# Interface mutations in a minibinder against genomic island nu Sa alpha2

## The target and its site

The target is a protein annotated as genomic island nu Sa alpha2, or possibly one domain of it.

Target sequence: MNTFHIALKRLPEEVQEMIMDKKLNDVLMYFMEHEVQDYYLMKYLSNIAHLKDEVEYHEMVASIYHFHFNYEVDAYDAAYYHYWRSLELTSFKDIELLEEFLQILDEPDFDIIEAENIEYIKNQIRLLKR

The binder has 79 residues and meets the target with two helices.

Starting binder sequence: MTEEEKAEERERIVNGAEIAVENARKRVAVYRKELIQELKDAGEDTPEGLQAVEELLELIFEGALKAIGKHFGKLYNAV

Structure prediction before any mutation:
């Protein structure tokens, strides 16, 4: 059994099915609707996102940290990490993702993001819009 | 998807946004307690200090609502 299947099998059965069917937006809704309290499940979801290393998986994990577990101590840092990985995977050339990333900076809770990274994203948007 | 399935998915997304708003309220409640205690520890729990805390919490909640609206609005429109 590989690392992906080990992480997958730790998740609720319905979540396993959603991931297998690539219904990744349903995972956030499941967590919210069932009031999932087990924050440790995010380690398994994060592992899945790293193993697949695709924008959709990182966006799924980031959204659960950002909107469901936002009251956990490190949730905003974890969400930032996965949002940033989504930008890297698109080589900072996806204007929609870049603009969405900048909008999260309007939240004071994302206060650890380095100013040079912010300026880099702004410059990328300017270059792509010219 | 059928039109009935689309309508059900949209309702699910709206309910998720409402839950996300409640989670943001939980975060604000946690921050309020922490910030007020910091003011007390510094001897700055004055009317001015308390007003500054409420202004910061308003910015936090407004930012969360904007992010929720954008994220769930995008999901809603994609159905």
């Amino acid at each position: 059994m590989n690392t992906f299947h080990i992480a997958l099998k730790r998740l609720p059965e319905e979540v396993q099915e959603m991931i297998m069917d690539k219904k990744l937006n349903d995972v956030l809704m499941y967590f919210m609707e069932h009031e999932v309290q087990d924050y440790y499940l995010m380690k398994y979801l994060s592992n899945i996102a790293h193993l697949k290393d695709e924008v959709e998986y990182h966006e799924m994990v980031a959204s659960i940290y950002h909107f469901h577990f936002n009251y956990e101590v490190d949730a905003y840092d974890a969400a930032y990490y996965h949002y940033w990985r989504s930008l890297e995977l698109t080589s900072f050339k996806d204007i929609e993702l870049l603009e969405e990333f900048l909008q999260i900076l309007d939240e004071p809770d994302f206060d650890i993001i380095e100013a040079e990274n912010i300026e880099y994203i702004k410059n990328q948007i300017r270059l792509l819009k010219r | 998807m059928t039109e009935e399935e689309k309508a059900e998915e949209r309702e699910r997304i709206v309910n998720g946004a409402e839950i996300a708003v409640e989670n943001a309220r939980k975060r604000v409640a946690v921050y309020r307690k922490e910030l007020i205690q910091e003011l007390k520890d510094a001897g700055e729990d004055t009317p001015e200090g308390l007003q500054a805390v409420e202004e910061l919490l308003e910015l936090i909640f407004e930012g969360a609502l904007k992010a929720i609206g954008k994220h769930f609005g995008k999901l809603y429109n994609a159905v």

The target's site combines a nonpolar helical surface (L28, M29, M32, F67), a loop bearing N70 and Y71, and acidic residues that include D26, E33, D106 and D109. All structures and effects described here are predicted, and none rests on a measurement. Each variant is built from and compared with the reference, the best design up to that point, which is initially the starting binder.

## The surface around target M29 and F67

Binder G16, in helix 1, only grazes target M29 and M32. The mutation evaluated is G16V, and the result is a far tighter predicted binder, which becomes the reference. Valine rests against target M29, M32 and E33, while binder I13 gains contact with M29 and binder H71 with L28. Filling the space beside the methionines probably outweighs the accompanying losses, which include the hydrogen bonds from binder N23 to the target backbone. Replacing glycine may also steady the helix.

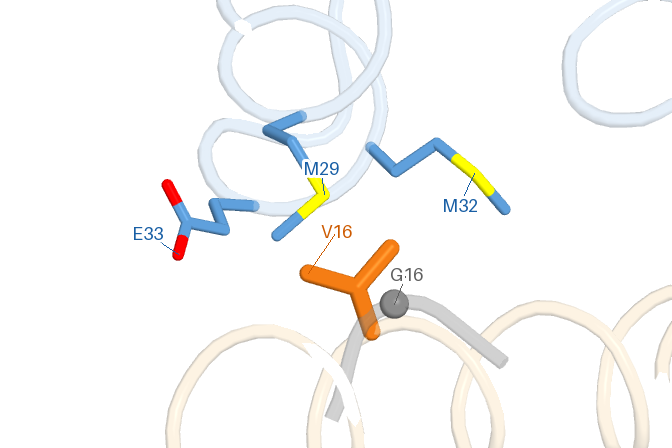
G16V beside target M29, M32 and E33, with the old residue in gray, the new one in orange and target residues in blue. These views use one predicted model apiece and draw its polar contacts as dashes; only those that persist from model to model count as bonds in the text.

In helix 2, binder H71 lies against target L28 and F67. For the H71F variant, we expect binding on par with that of the reference, which is retained. Phenylalanine keeps these neighbors and also reaches target S63, but histidine apparently covers the surface well enough.

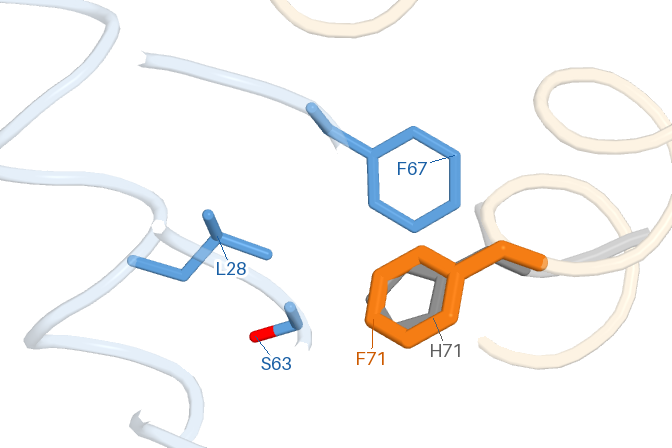
H71F with target L28, S63 and F67.

V16R replaces the binder valine that meets target M29, M32 and E33. When it is introduced into the reference, predicted binding is greatly weakened, and valine stays. The variant cannot be placed reliably on the target, so its contacts are unknown. A long, charged side chain may be hard to accommodate among the methionines, even with E33 nearby.

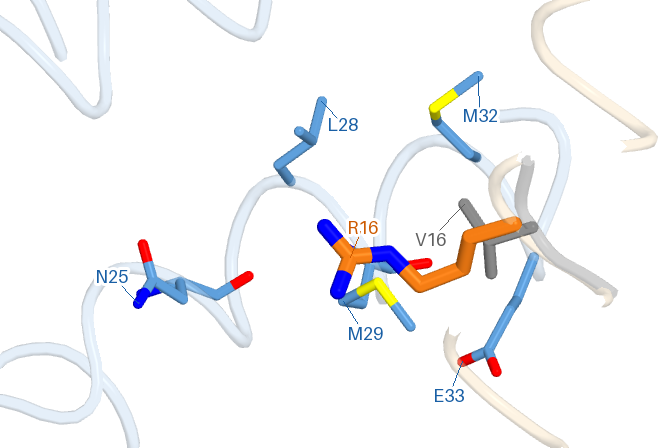
V16R laid onto the reference pose, with target N25, L28, M29, M32 and E33.

V16A shortens the same valine by two methyl groups. Here the mutation sharply lowers predicted binding and is set aside. Alanine touches only target M29, and binder H71 loses target L28. In this background, the interface seems to depend on the extra packing that valine supplies.

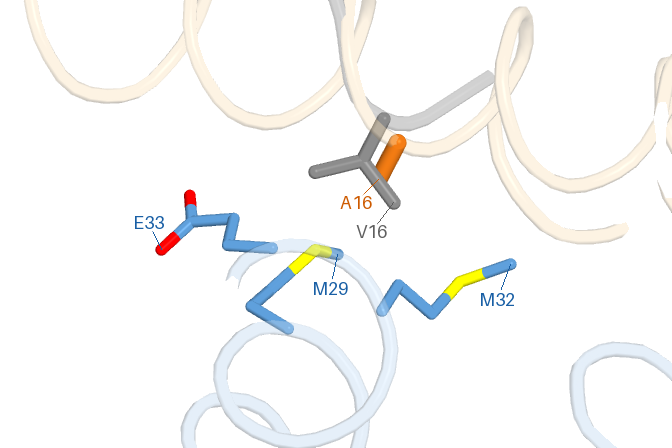
V16A with target M29, M32 and E33.

## Helix 2 along target Q103 and F67

Binder K70 lies against target Q103. With K70T, the modelled binder is looser than the reference, so lysine is kept. Threonine still touches Q103 and adds a hydrogen bond to it, but binder K74 loses its salt bridge to target E96. That loss, or the removal of positive charge near an acidic surface, may account for the decline.

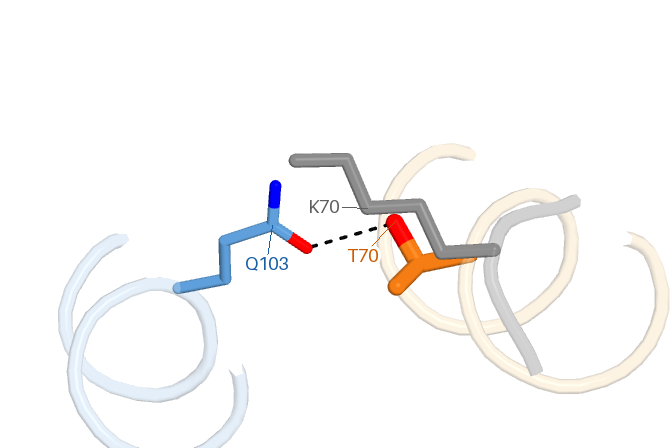
K70T with target Q103.

Binder F72 sits against target L28 and F67. For the F72I variant, we expect much weaker binding than for the reference, and the mutation is dropped. Isoleucine makes no persistent target contact, and binder H71 loses L28. Nonpolar character alone appears insufficient, since the shorter, branched side chain lacks the reach and flat face of the ring.

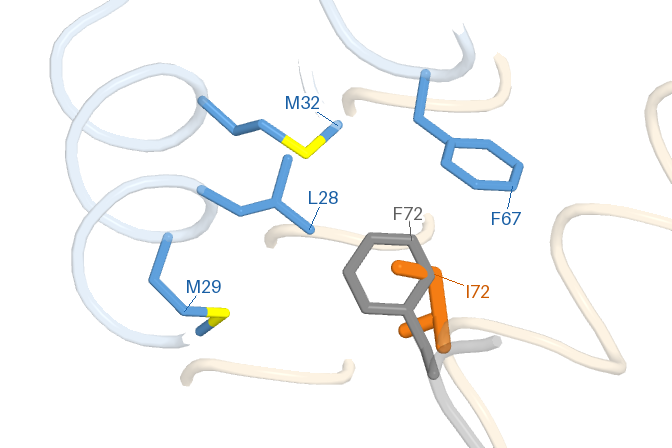
F72I with target L28, M29, M32 and F67.

## Helix 1 from target D26 to D109

Binder E9 holds a negative charge close to that of target D26. When E9Y is introduced, predicted binding improves, and this variant becomes the reference. Tyrosine hydrogen-bonds to D26, plausibly turning a repulsion into a favorable contact. Binder N23 also gains hydrogen bonds to the target, although binder R12 loses its contacts with D26 and E33, and binder H71 parts from L28.

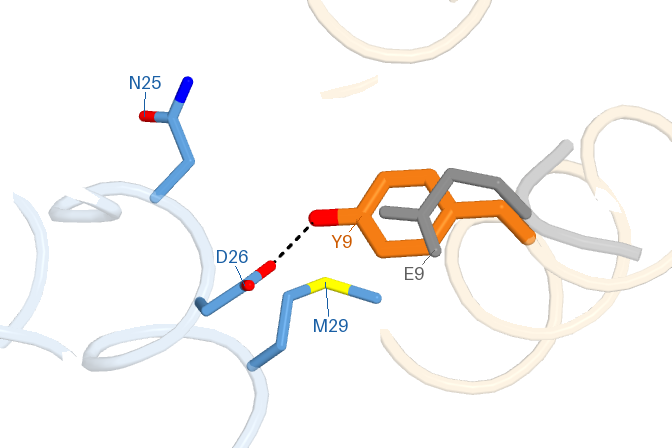
E9Y with target N25, D26 and M29.

Binder N23 now hydrogen-bonds to the backbone of target F67 and H68 and, through its own backbone, to target N70. Here N23K keeps predicted binding steady and is not adopted. Of these bonds, lysine retains only that to H68, but it also leans on this residue, which may offset the losses.

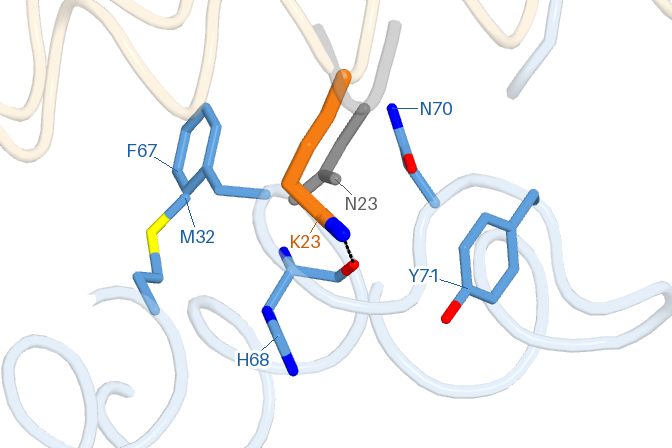
N23K with target F67, H68, N70 and Y71.

Binder R27 forms a salt bridge with target D109, hydrogen-bonds to the N70 backbone and lies along N70, Y71, Y76 and D109. The mutation under evaluation is R27F, and the predicted binder is far looser than the reference, which stands. Phenylalanine still touches N70, Y71 and D109 but forms neither polar interaction. An uncharged ring is probably a poor partner for the carboxylate and the loop backbone.

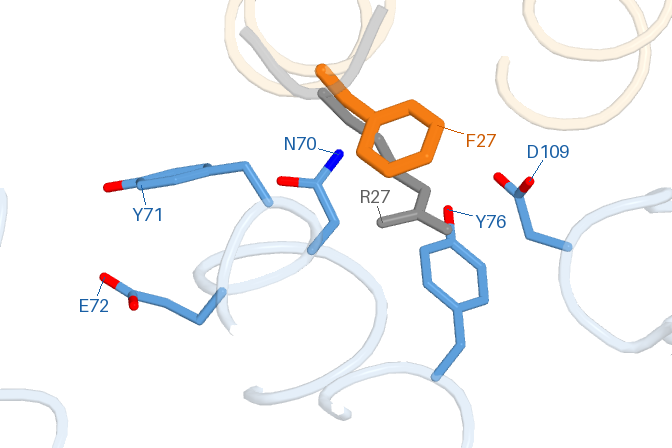
R27F with target N70, Y71, Y76 and D109.

R27I exchanges the same arginine, spanning target N70 and D109, for a branched aliphatic residue. For this variant, we expect weaker binding than for the reference, and arginine remains. Isoleucine reaches only N70 and Y71, and binder N23 loses its bonds to target H68 and N70. The missing charge is again a likely cause, though the contacts do not establish why the penalty is smaller than with phenylalanine.

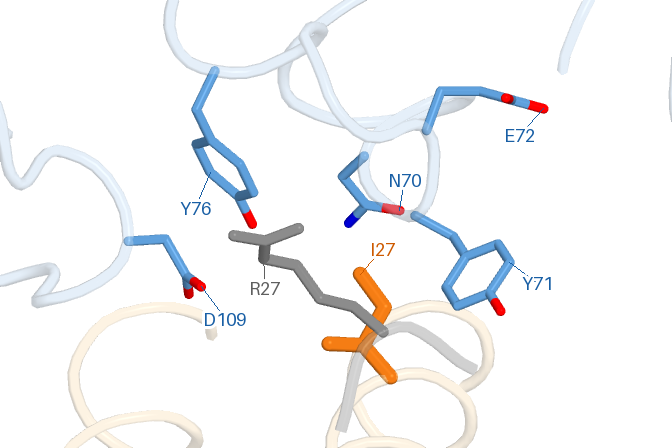
R27I with target N70, Y71, Y76 and D109.

One helical turn along, binder Y31 has no stable target contact in the current reference. When Y31R is introduced, modelled binding improves, and the mutation joins G16V and E9Y in the reference. Arginine forms a salt bridge with target D109 while other contacts are unchanged, suggesting that this acidic loop favors positive charge beyond that of binder R27.

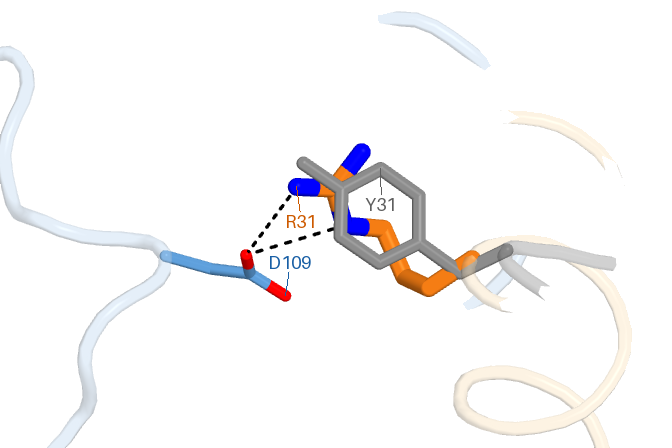
Y31R with target D109.

## The nonpolar surface and the acidic loop

In this reference, binder H71 touches only target F67. Here H71F again leaves predicted binding steady, and histidine is retained. Phenylalanine adds target L28 and S63, and binder K70 gains a salt bridge to target D106. Why these added contacts bring no clear benefit is not evident.

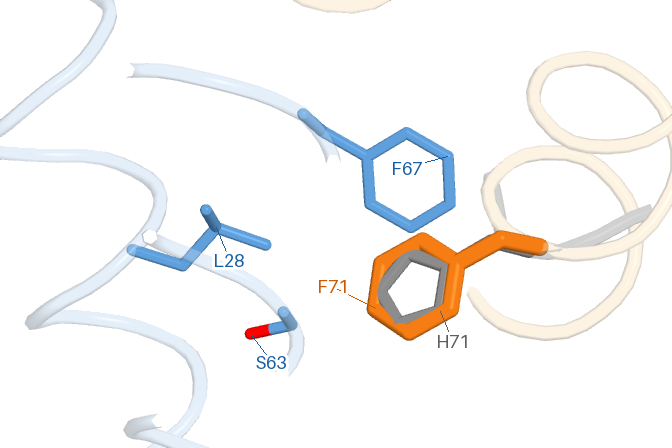
H71F beside target L28, S63 and F67.

Binder V16 still rests against target M29, M32 and E33. V16A is now evaluated alongside Y9 and R31, and the result is predicted to bind about as tightly as the reference, which keeps valine. Alanine again touches only M29, so its own contacts do not explain the contrast with the earlier large loss. The gains from E9Y and Y31R may make packing here less critical, but their roles cannot be separated.

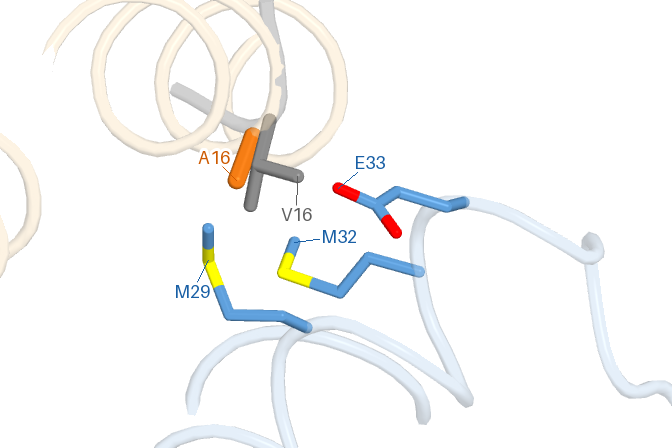
V16A beside target M29, M32 and E33.

Binder R27 retains its salt bridge to target D109, its bond to the N70 backbone and its contact with Y76. For the R27K variant, we expect binding comparable to that of the reference, which is unchanged. Lysine forms salt bridges with target E107 and D109 and a hydrogen bond with Y76. Set against the nonpolar substitutions, though these were made before Y31R, this suggests that a long, positive side chain matters more than arginine itself.

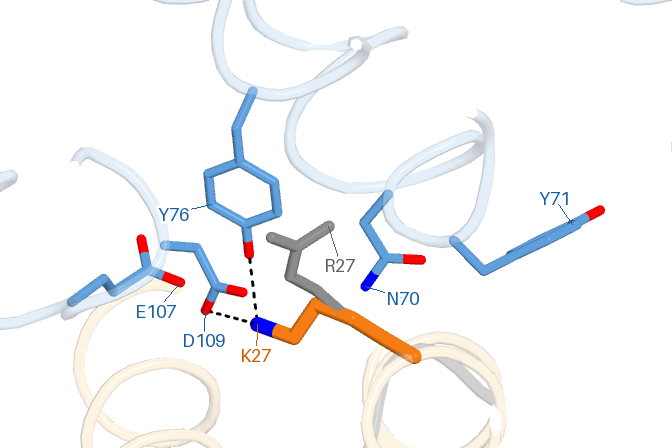
R27K with target N70, Y71, Y76, E107 and D109.

Binder R31 pairs with target D109. When R31K is introduced, computed binding is essentially unchanged, and arginine stays. Lysine only brushes D109, and binder R27 loses its bond to the N70 backbone. Positive charge near the loop may suffice without a close salt bridge.

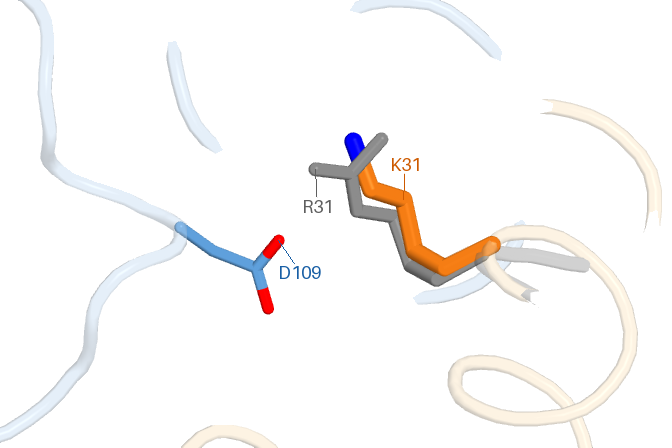
R31K with target D109.

V16S puts a small polar side chain where the binder's valine meets target M29, M32 and E33. Here the mutation holds predicted binding level and is not carried forward. Serine touches only M29, while binder Y9 settles against target D26 and M29. As with alanine, contacts elsewhere seem to make a small residue tolerable in this background.

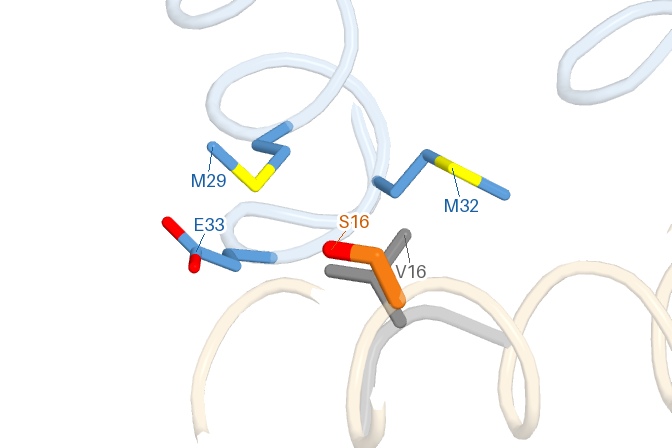
V16S with target M29, M32 and E33.

## The whole interface

The best design overall carries E9Y, G16V and Y31R. It is predicted to bind far better than the starting binder, and its interface is modelled with confidence.

Final binder sequence: MTEEEKAEYRERIVNVAEIAVENARKRVAVRRKELIQELKDAGEDTPEGLQAVEELLELIFEGALKAIGKHFGKLYNAV

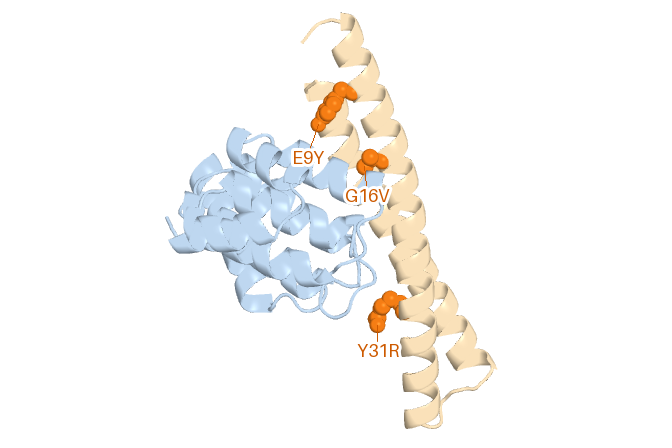
The final complex, with the target in pale blue, the binder in pale orange and side chains that differ from the start as orange spheres.

The predictions favor a binder that covers the target's nonpolar surface and complements the acidic residues around it. Binder F72 supplies an aromatic ring against target L28, M32 and F67. Valine at binder position 16 fits against the methionines, although alanine or serine is tolerated once Y9 and R31 are present. Toward target D109, arginine or lysine is favored at binder positions 27 and 31. Beside target D26, a neutral hydrogen-bond donor, tyrosine, is preferred at binder position 9. Binder positions 23 and 71 are more permissive, accepting lysine and phenylalanine, respectively.

On the binder, the predictions argue against a negative charge at position 9, glycine or arginine at 16, nonpolar residues at 27, threonine in place of K70 and isoleucine in place of F72.